# Designing a minibinder for the toluene tolerance protein of Ponticaulis

Target sequence: MKTVLITAAMATALALPGWANTSYEPEGVIEIANERLATYLEDGILQAGEAEEFLDMIAVEQVGRFVLGKNARSASEDEMTAFQTAFKGYLGEQLQTHLGDMENVSFKVTNKIERDAEDMVIETEVTGDADNLSEVNWRLNKIDGEWKIVDVEAMDMWLALEQRAQFDAKLDANGGDVAALAAEL

Starting binder: MTKREFLKYYLSRGYDFFKNNKDFAEEFKEFFKDLPDLDKKLFLFFASLQDPGFDKFFRKNNFYDFIKKKR

A model of the two together, with the target as the first chain:
């Protein structure tokens, strides 16, 4: 895949006068996430409904198909439904468990890389005392006019891409049984 | 090798390697304890997102005991 480099000279996020935090702009997704983290964590506990609001920023159905790779095309409709339900539930549980620990964390946009008109990478730095994990990057796709999160890169690894490799190996070992994979989530 | 490079190394070995190699898992645990607090929290989050096995492993092995507790 050819990546068109769009000027590294704009490493600092541009905040134009009158710019609103909106999912119709890719940086807006990151700023909405920052606002939600700040709001939810004022109480020190992330509620299940707040975790679901974070999930709405993620293209969960698209990511679920992505992580199944070739097995998404061969899975039955019932297998796919079972997997998508389990996958979404797992993501929600992980958001609820971990975002509550992220007090005073926000993601400062440092760069934007347009891969395609509907495919962007937003580079960020974590604010706080994350000396070794300060660089987090977001892959966003435009879906029905809104930008949604489809992957995150930390430790030089794209997490959904790595999960796809791991799920592929598990499915190869179990004969392509997507329902069994869903049950392990 | 930097701490970031070690974190990438440990994550890239995957949960099945942690599950099946007790000495490796103990080595990682000692390394993990020495990380700054937010680095610990971020690693637990990202590893758990990557693989449900990591989430179960961290809970079973009391990894959450090494992060600063809320109020």
């Amino acid at each position: 895949m050819k990546t068109v480099l769009i000027t590294a000279a704009m490493a600092t996020a541009l905040a134009l006068p009158g710019w609103a935090n909106t999912s119709y702009e890719p940086e807006g997704v990151i700023e909405i996430a920052n606002e939600r983290l700040a709001t939810y964590l004022e109480d020190g506990i992330l509620q299940a409904g707040e975790a679901e609001e974070f999930l709405d920023m993620i293209a969960v159905e698209q990511v679920g198909r992505f992580v199944l790779g070739k097995n998404a095309r061969s899975a039955s409709e019932d297998e796919m439904t079972a997997f998508q339900t389990a996958f979404k539930g797992y993501l929600g549980e992980q958001l609820q468990t971990h975002l509550g620990d992220m007090e005073n964390v926000s993601f400062k946009v440092t760069n934007k890389i347009e891969r395609d008109a509907e495919d962007m990478v937003i580079e960020t730095e974590v604010t706080g005392d994350a000396d070794n994990l300060s660089e987090v990057n977001w892959r966003l796709n435009k879906i029905d006019g809104e930008w949604k999160i489809v992957d995150v890169e930390a430790m030089d690894m794209w997490l959904a891409l790595e999960q796809r490799a791991q799920f592929d190996a598990k499915l190869d070992a179990n004969g392509g049984d997507v329902a069994a994979l869903a049950a392990e989530l | 090798m930097t701490k970031r490079e070690f974190l990438k190394y440990y994550l890239s070995r995957g949960y099945d390697f942690f599950k099946n190699n007790k000495d490796f898992a103990e080595e990682f645990k000692e390394f993990f304890k020495d990380l700054p607090d937010l680095d610990k929290k971020l690693f637990l989050f990202f590893a758990s997102l990557q693989d449900p096995g990591f989430d179960k492993f961290f809970r079973k092995n009391n990894f959450y005991d090494f992060i600063k507790k809320k109020r």

All structures and binding effects here are computed estimates, untested by experiment.

## Binder helix 4 and the tail

Q: Does Q50->S make this design a weaker binder of the target?

A: No, it is predicted to be a stronger one. Q50, in binder helix 4, rests against target E162, whereas serine only grazes that area. Binder F46 gains target E153 and M157 while losing V136, so the smaller side chain may let the helix settle differently. This mutant becomes the parent sequence.

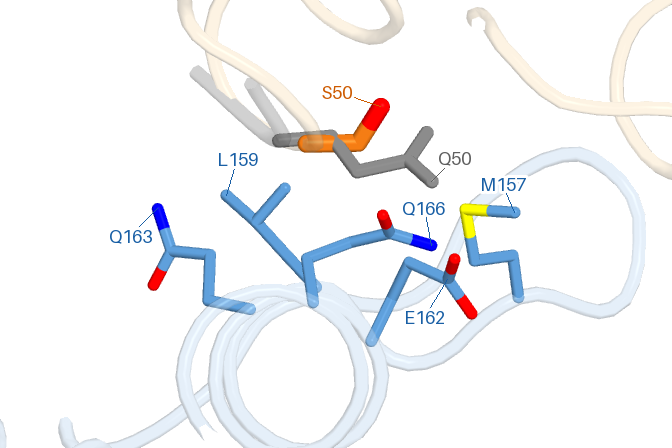
Q50->S near target E162, Q163 and Q166, with the old side chain gray, the new one orange and target residues blue. The close-ups each come from a single predicted structure, whose polar contacts are dashed; some don't hold up in repeat predictions, and the text doesn't count them.

Q: Can I order R71->K without worrying about losing binding?

A: Yes, predicted binding holds about steady. The binder's C-terminal arginine only brushes target I45, Q96 and D101, and lysine keeps the charge without finding a lasting partner. The parent sequence keeps R71.

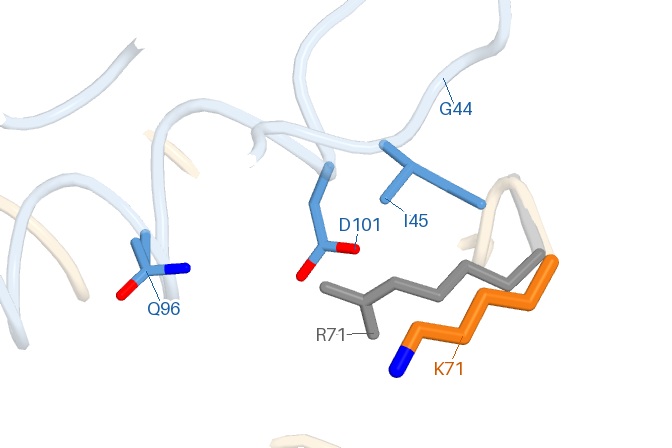
R71->K with target I45, Q96 and D101.

## Facing the target's loops

Q: Would you keep the L11->H mutant or drop it?

A: Drop it; modeled binding suffers. L11, in binder helix 1, lies against target M155 and M157. Histidine leaves both and merely skims D156, and the binder shifts position. Its polar ring probably fits the methionines less well than leucine does.

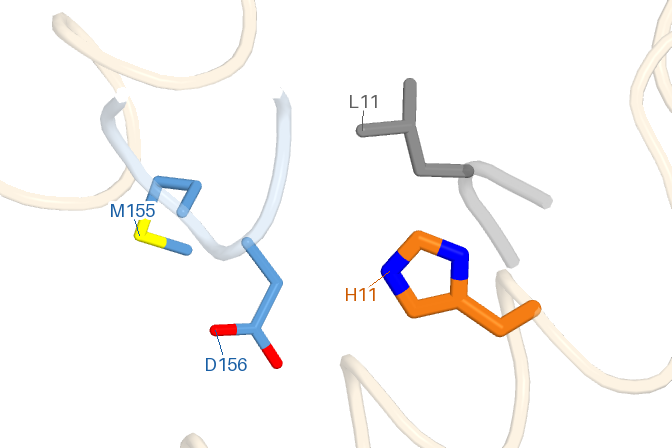
L11->H with target M155 and D156, the old binder laid onto the new pose.

Q: For binding to the target, is R4->L an upgrade or a downgrade?

A: A predicted upgrade. R4, in binder helix 1, hydrogen-bonds to target S134 and the backbone of N132, while leucine makes only glancing contact with N132, L133 and M155. Binder K70 gains a salt bridge to target E103, but other contacts go, and the changes do not clearly explain the improvement. L4 joins the parent sequence.

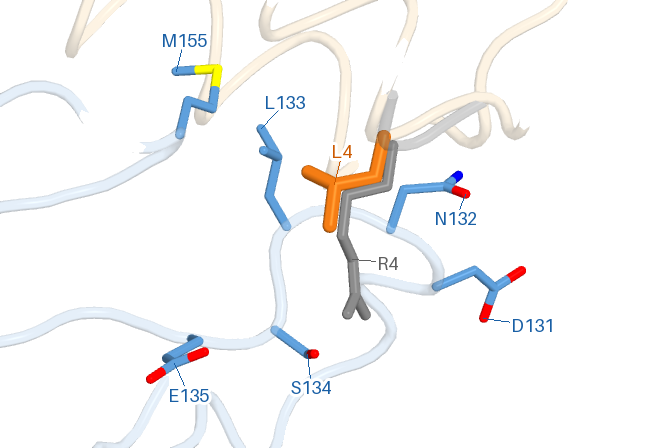
R4->L beside target N132, L133, S134 and M155.

Q: Give me a call on R71->K in this new parent sequence: keep, cut or indifferent?

A: Indifferent; computed binding is essentially flat. Here the arginine has no stable partner, and lysine just brushes target D43 and G44. The end of the tail seems to contribute little, and R71 stays.

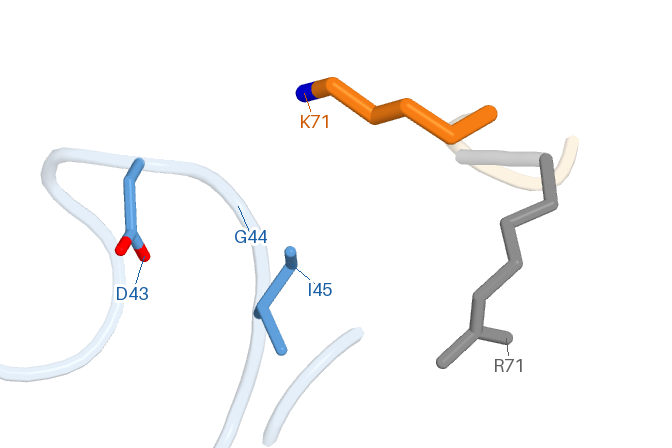
R71->K near target D43, G44 and I45.

Q: Does D39->E weaken or strengthen binding to the target?

A: It weakens predicted binding. D39, in binder helix 4, hydrogen-bonds to the backbone of target D131, N132 and L133 and to the N132 side chain. Glutamate keeps the backbone bonds to N132 and L133, but loses the others and the contact with A130. The charge is the same, so the extra length probably spoils the fit to this loop. D39 stays.

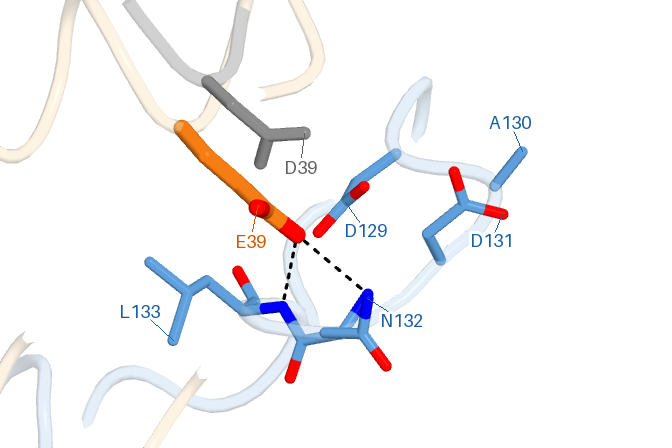
D39->E against the target loop from D129 to L133.

## The central hydrophobic surface

Q: Do L44->Y, F45->R, D55->E and K56->V together make this a weaker binder?

A: Yes, far weaker by prediction, and the binder can no longer be placed reliably. In the parent sequence, binder L44, D55 and K56 hardly reach the target, while F45 in helix 4 nestles against target L95, H98, L99 and M102. A charged arginine on that largely nonpolar patch is a plausible cause, though the substitutions cannot be separated. None is kept.

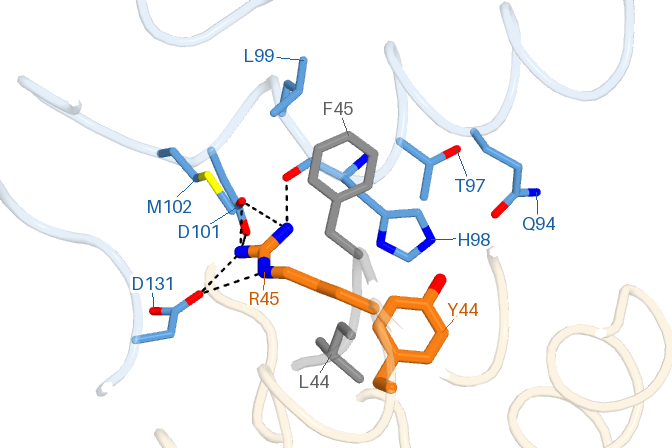
F45->R and L44->Y near target H98, L99 and M102.

Q: Can I order L11->E, D39->N, F46->L and L49->F as a set without risking binding?

A: No, predicted binding drops sharply, with no dependable model of the complex. The set puts a charge beside target M155 and M157 and neutralizes the binder's loop-binding D39. It also shrinks binder F46, which covers target V152 to M155, M157 and L159, and enlarges binder L49 beside target Q94 and L159. Any of these could hurt, and the parent sequence stands.

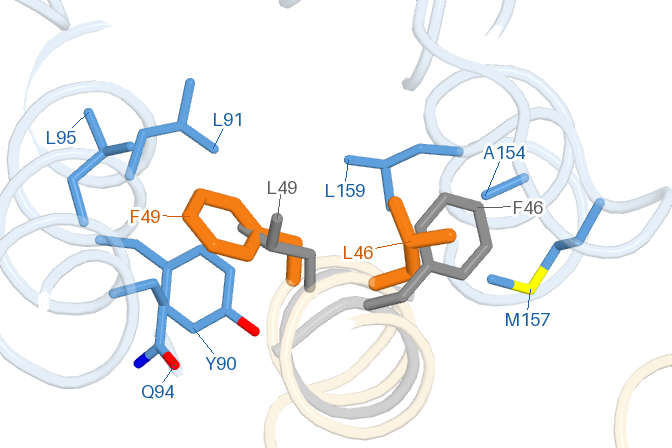
L49->F and F46->L among target Y90, Q94, A154, M157 and L159.

Q: Is the L11->W mutant one to keep or to drop?

A: Drop it; computed binding declines. Tryptophan retains target M155 and M157 and reaches A154 and L159 too, but binder F46 loses target V152 and E153. The large ring may intrude on the surface F46 uses. Leucine appears to suit this spot better than either histidine or tryptophan.

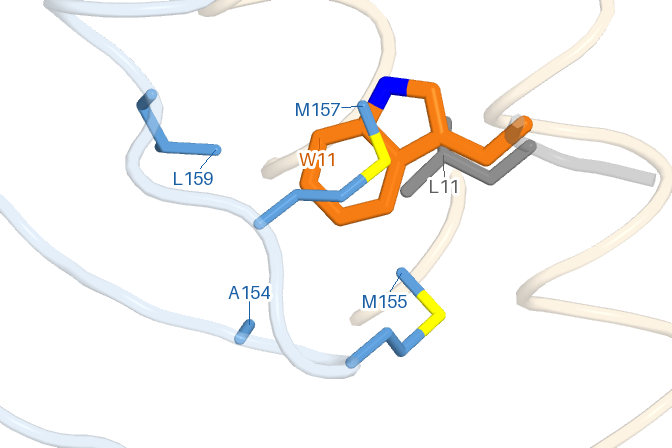
L11->W with target A154, M155, M157 and L159.

## Binder helices 5 and 1

Q: Is P52->L an upgrade or a downgrade for binding?

A: A large predicted downgrade. P52 sits at the start of binder helix 5, against target Y90. Leucine keeps Y90 and adds L185, yet binder F46 loses target E153 and M157, and binder R59 loses its hydrogen bond to target T97. Proline's rigid ring may set the turn between helices 4 and 5, so it stays.

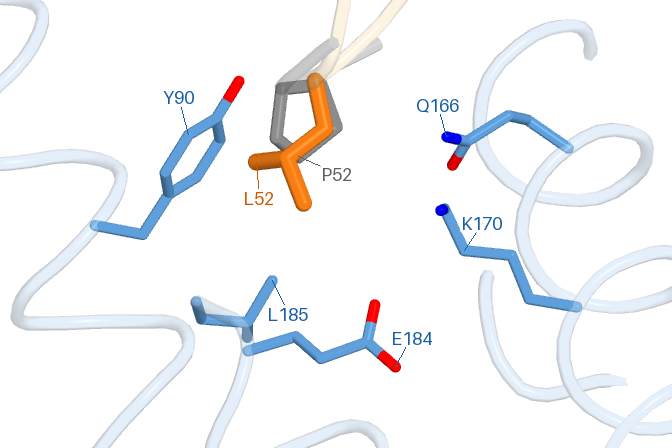
P52->L near target Y90 and L185.

Q: What is your call on L4->Y: keep, cut or indifferent?

A: Cut; modeled binding worsens greatly. Leucine touches the target only lightly, whereas tyrosine presses against M155 and D156. Along helix 1, binder K3 loses target N132, L7 trades target L133 for M155, and K8 moves from target M155 to M157. The ring seems to draw the helix away from a more favorable position.

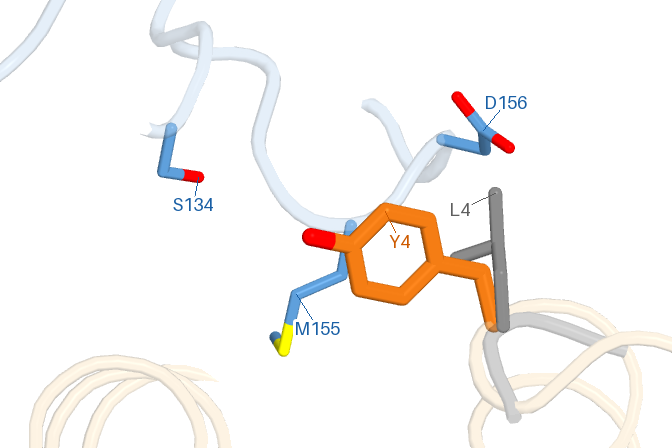
L4->Y with target S134, M155 and D156, the old binder laid onto the new pose.

Q: Does P52->M strengthen or weaken binding?

A: It weakens it greatly in the prediction. Methionine reaches target E184 and L185 as well as Y90, but binder F46 again loses target E153 and M157. As with leucine, added contact apparently cannot replace proline's shape and backbone restraint. P52 stays.

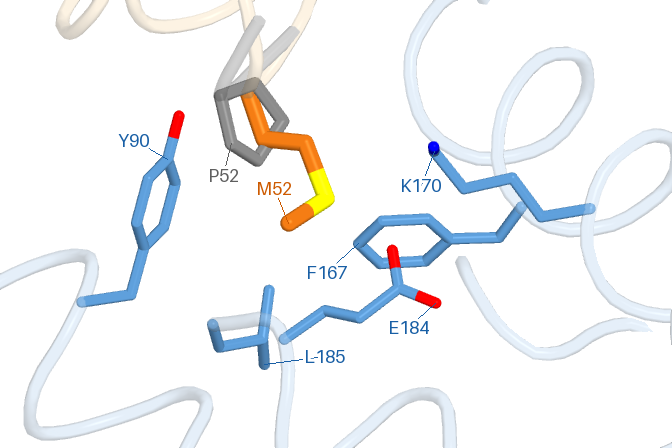
P52->M among target Y90, E184 and L185.

## In and around binder helix 4

Q: Do P36->S, K41->L, F45->L and D55->K together make this a weaker binder?

A: No, the model makes it a stronger one. In the loop before helix 4, binder S36 trades proline's contact with target D131 for a hydrogen bond to the D129 backbone. Binder L41 keeps target D101 and adds H98 and M102. Binder L45 keeps target H98 and adds Q94, giving up phenylalanine's contacts with L95, L99 and M102.

In helix 5, binder D55 only grazes target Q94, whereas K55 lies along Y90 and Q94, forms a salt bridge with E93 and hydrogen-bonds to the L185 backbone. A positive charge should suit E93, but no single substitution can be given the credit. All four enter the parent sequence.

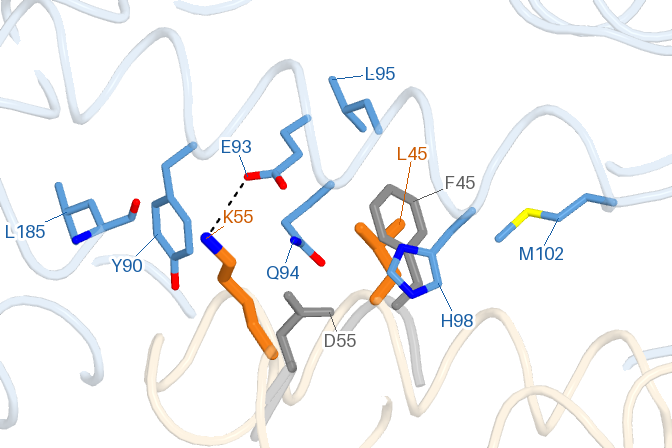
F45->L and D55->K with target Y90, E93, Q94, H98 and L185.

Q: Is F43->G safe to order without losing binding?

A: No, binding is expected to fall steeply. F43, in binder helix 4, leans on target M155, and glycine has no side chain to do so. Binder F46 also loses target E153, and helix 1 changes partners. Glycine probably leaves a gap and may loosen the helix as well. F43 stays.

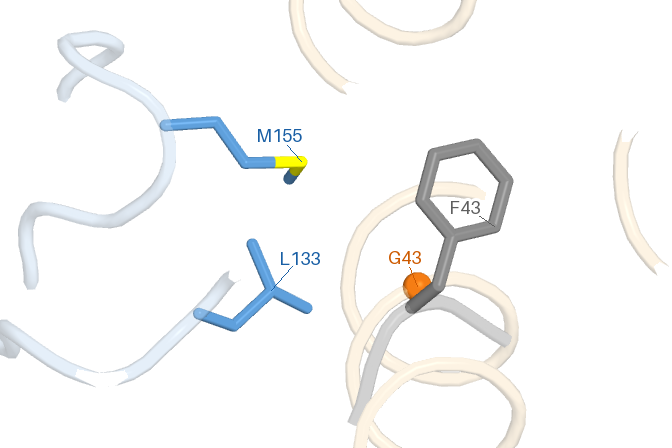
F43->G beside target L133 and M155.

Q: Would you keep or drop a mutant with K8->W, D39->I, L42->G and L49->W?

A: Drop it; predicted binding suffers badly, and the binder's placement becomes uncertain. The set removes binder K8's salt bridge partner charge for target D156, D39's hydrogen-bonding side chain, and the L42 side chain that meets target M102 and L133. It also puts a bulky ring where binder L49 fits among target Y90, L91, Q94 and L159. Each one's share of the loss is unknown.

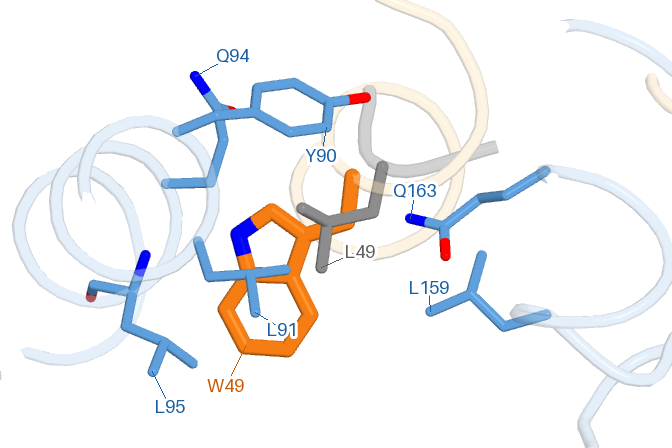
L49->W among target Y90, L91, Q94 and L159, the mutant laid onto the earlier design's pose.

## The binder's tail and helix 5

Q: On the current parent sequence, is R71->K an upgrade or a downgrade?

A: Neither; it is predicted to be a sideways move. Arginine skims target G44, I45, G100 and D101, and lysine holds on to nothing consistently. Such faint contacts seem dispensable, and R71 remains.

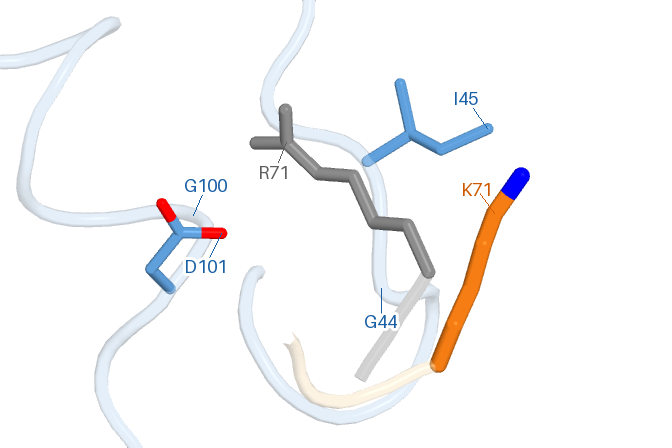
R71->K with target G44, I45, G100 and D101.

Q: Give me a call on S36->W, L42->Q, P52->E and K55->A together: keep, cut or indifferent?

A: Cut; computed binding is far worse, and no trustworthy arrangement emerges. Binder S36 loses its hydroxyl near target D129, and L42 turns polar beside target M102 and L133. Binder P52, which now meets target Y90, F167, K170 and L185, loses its ring, while K55 loses the charge that pairs with target E93. Earlier mutants make P52 a suspect, but this one cannot isolate it.

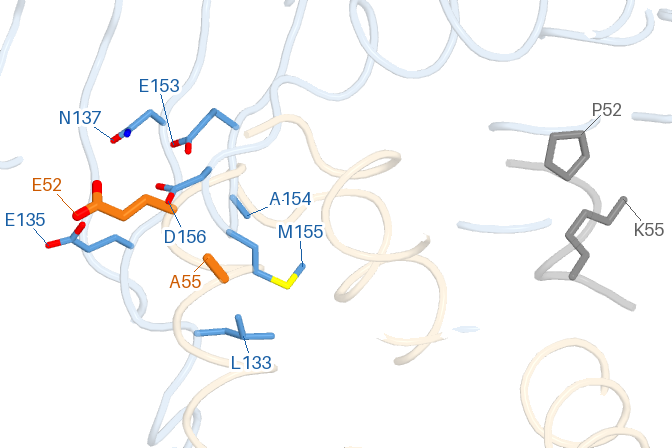
P52->E and K55->A, the mutant laid onto the earlier design's pose, with target L133, E135 and E153 to D156 drawn.

Q: Does P52->V weaken or strengthen binding?

A: It sharply weakens predicted binding and leaves the binder's position in doubt. Valine is nonpolar and close to proline in size, yet fares poorly, like leucine and methionine. This suggests that proline's backbone geometry matters more than bulk beside target Y90 and F167. P52 stays.

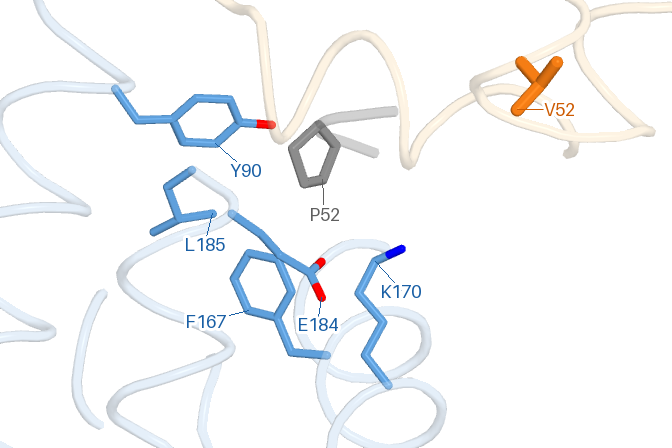
P52->V with target Y90, F167, K170 and L185, the mutant laid onto the earlier design's pose.

## The whole interface

The best design carries R4->L, P36->S, K41->L, F45->L, Q50->S and D55->K. It is predicted to bind far better than the starting binder, with a confidently modeled interface.

Final binder: MTKLEFLKYYLSRGYDFFKNNKDFAEEFKEFFKDLSDLDKLLFLLFASLSDPGFKKFFRKNNFYDFIKKKR

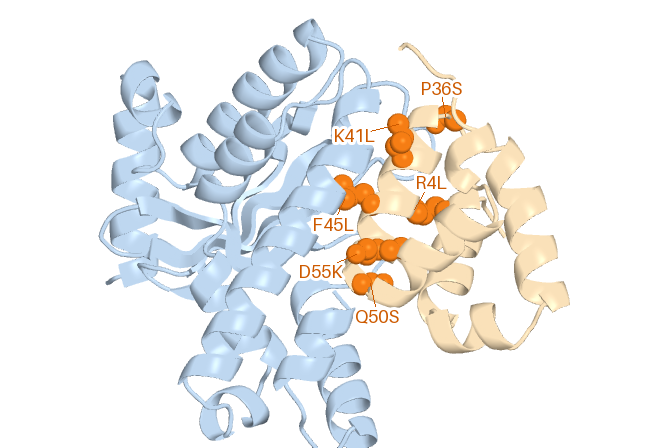
The final complex, with the target pale blue, the binder pale orange and side chains that differ from the start as orange spheres.

## What this target wants

The predictions favor a nonpolar face on binder helix 4. L38, L41, L42 and L45 cover the region around target H98, M102 and L133, F43 and F46 meet the stretch around M155, and L49 sits by Y90 and L159. From helix 1, binder L11 adds a medium-sized aliphatic side chain against target M155 and M157.

Around that face, the models favor a short aspartate at binder position 39 for the target's D131 to L133 backbone, proline at 52, serine over glutamine at 50 and leucine at 4. Binder K8, D51 and K55 pair with opposite charges on target D156, K170 and E93. S36, L41, L45 and K55 are supported only as a group, while position 71 accepts arginine or lysine.

The predictions argue against replacing binder P52, lengthening D39, stripping F43 to glycine, or placing histidine or tryptophan at 11 or tyrosine at 4. Larger side chains that touch more of the target repeatedly lower predicted binding here, so check what each new contact costs its neighbors.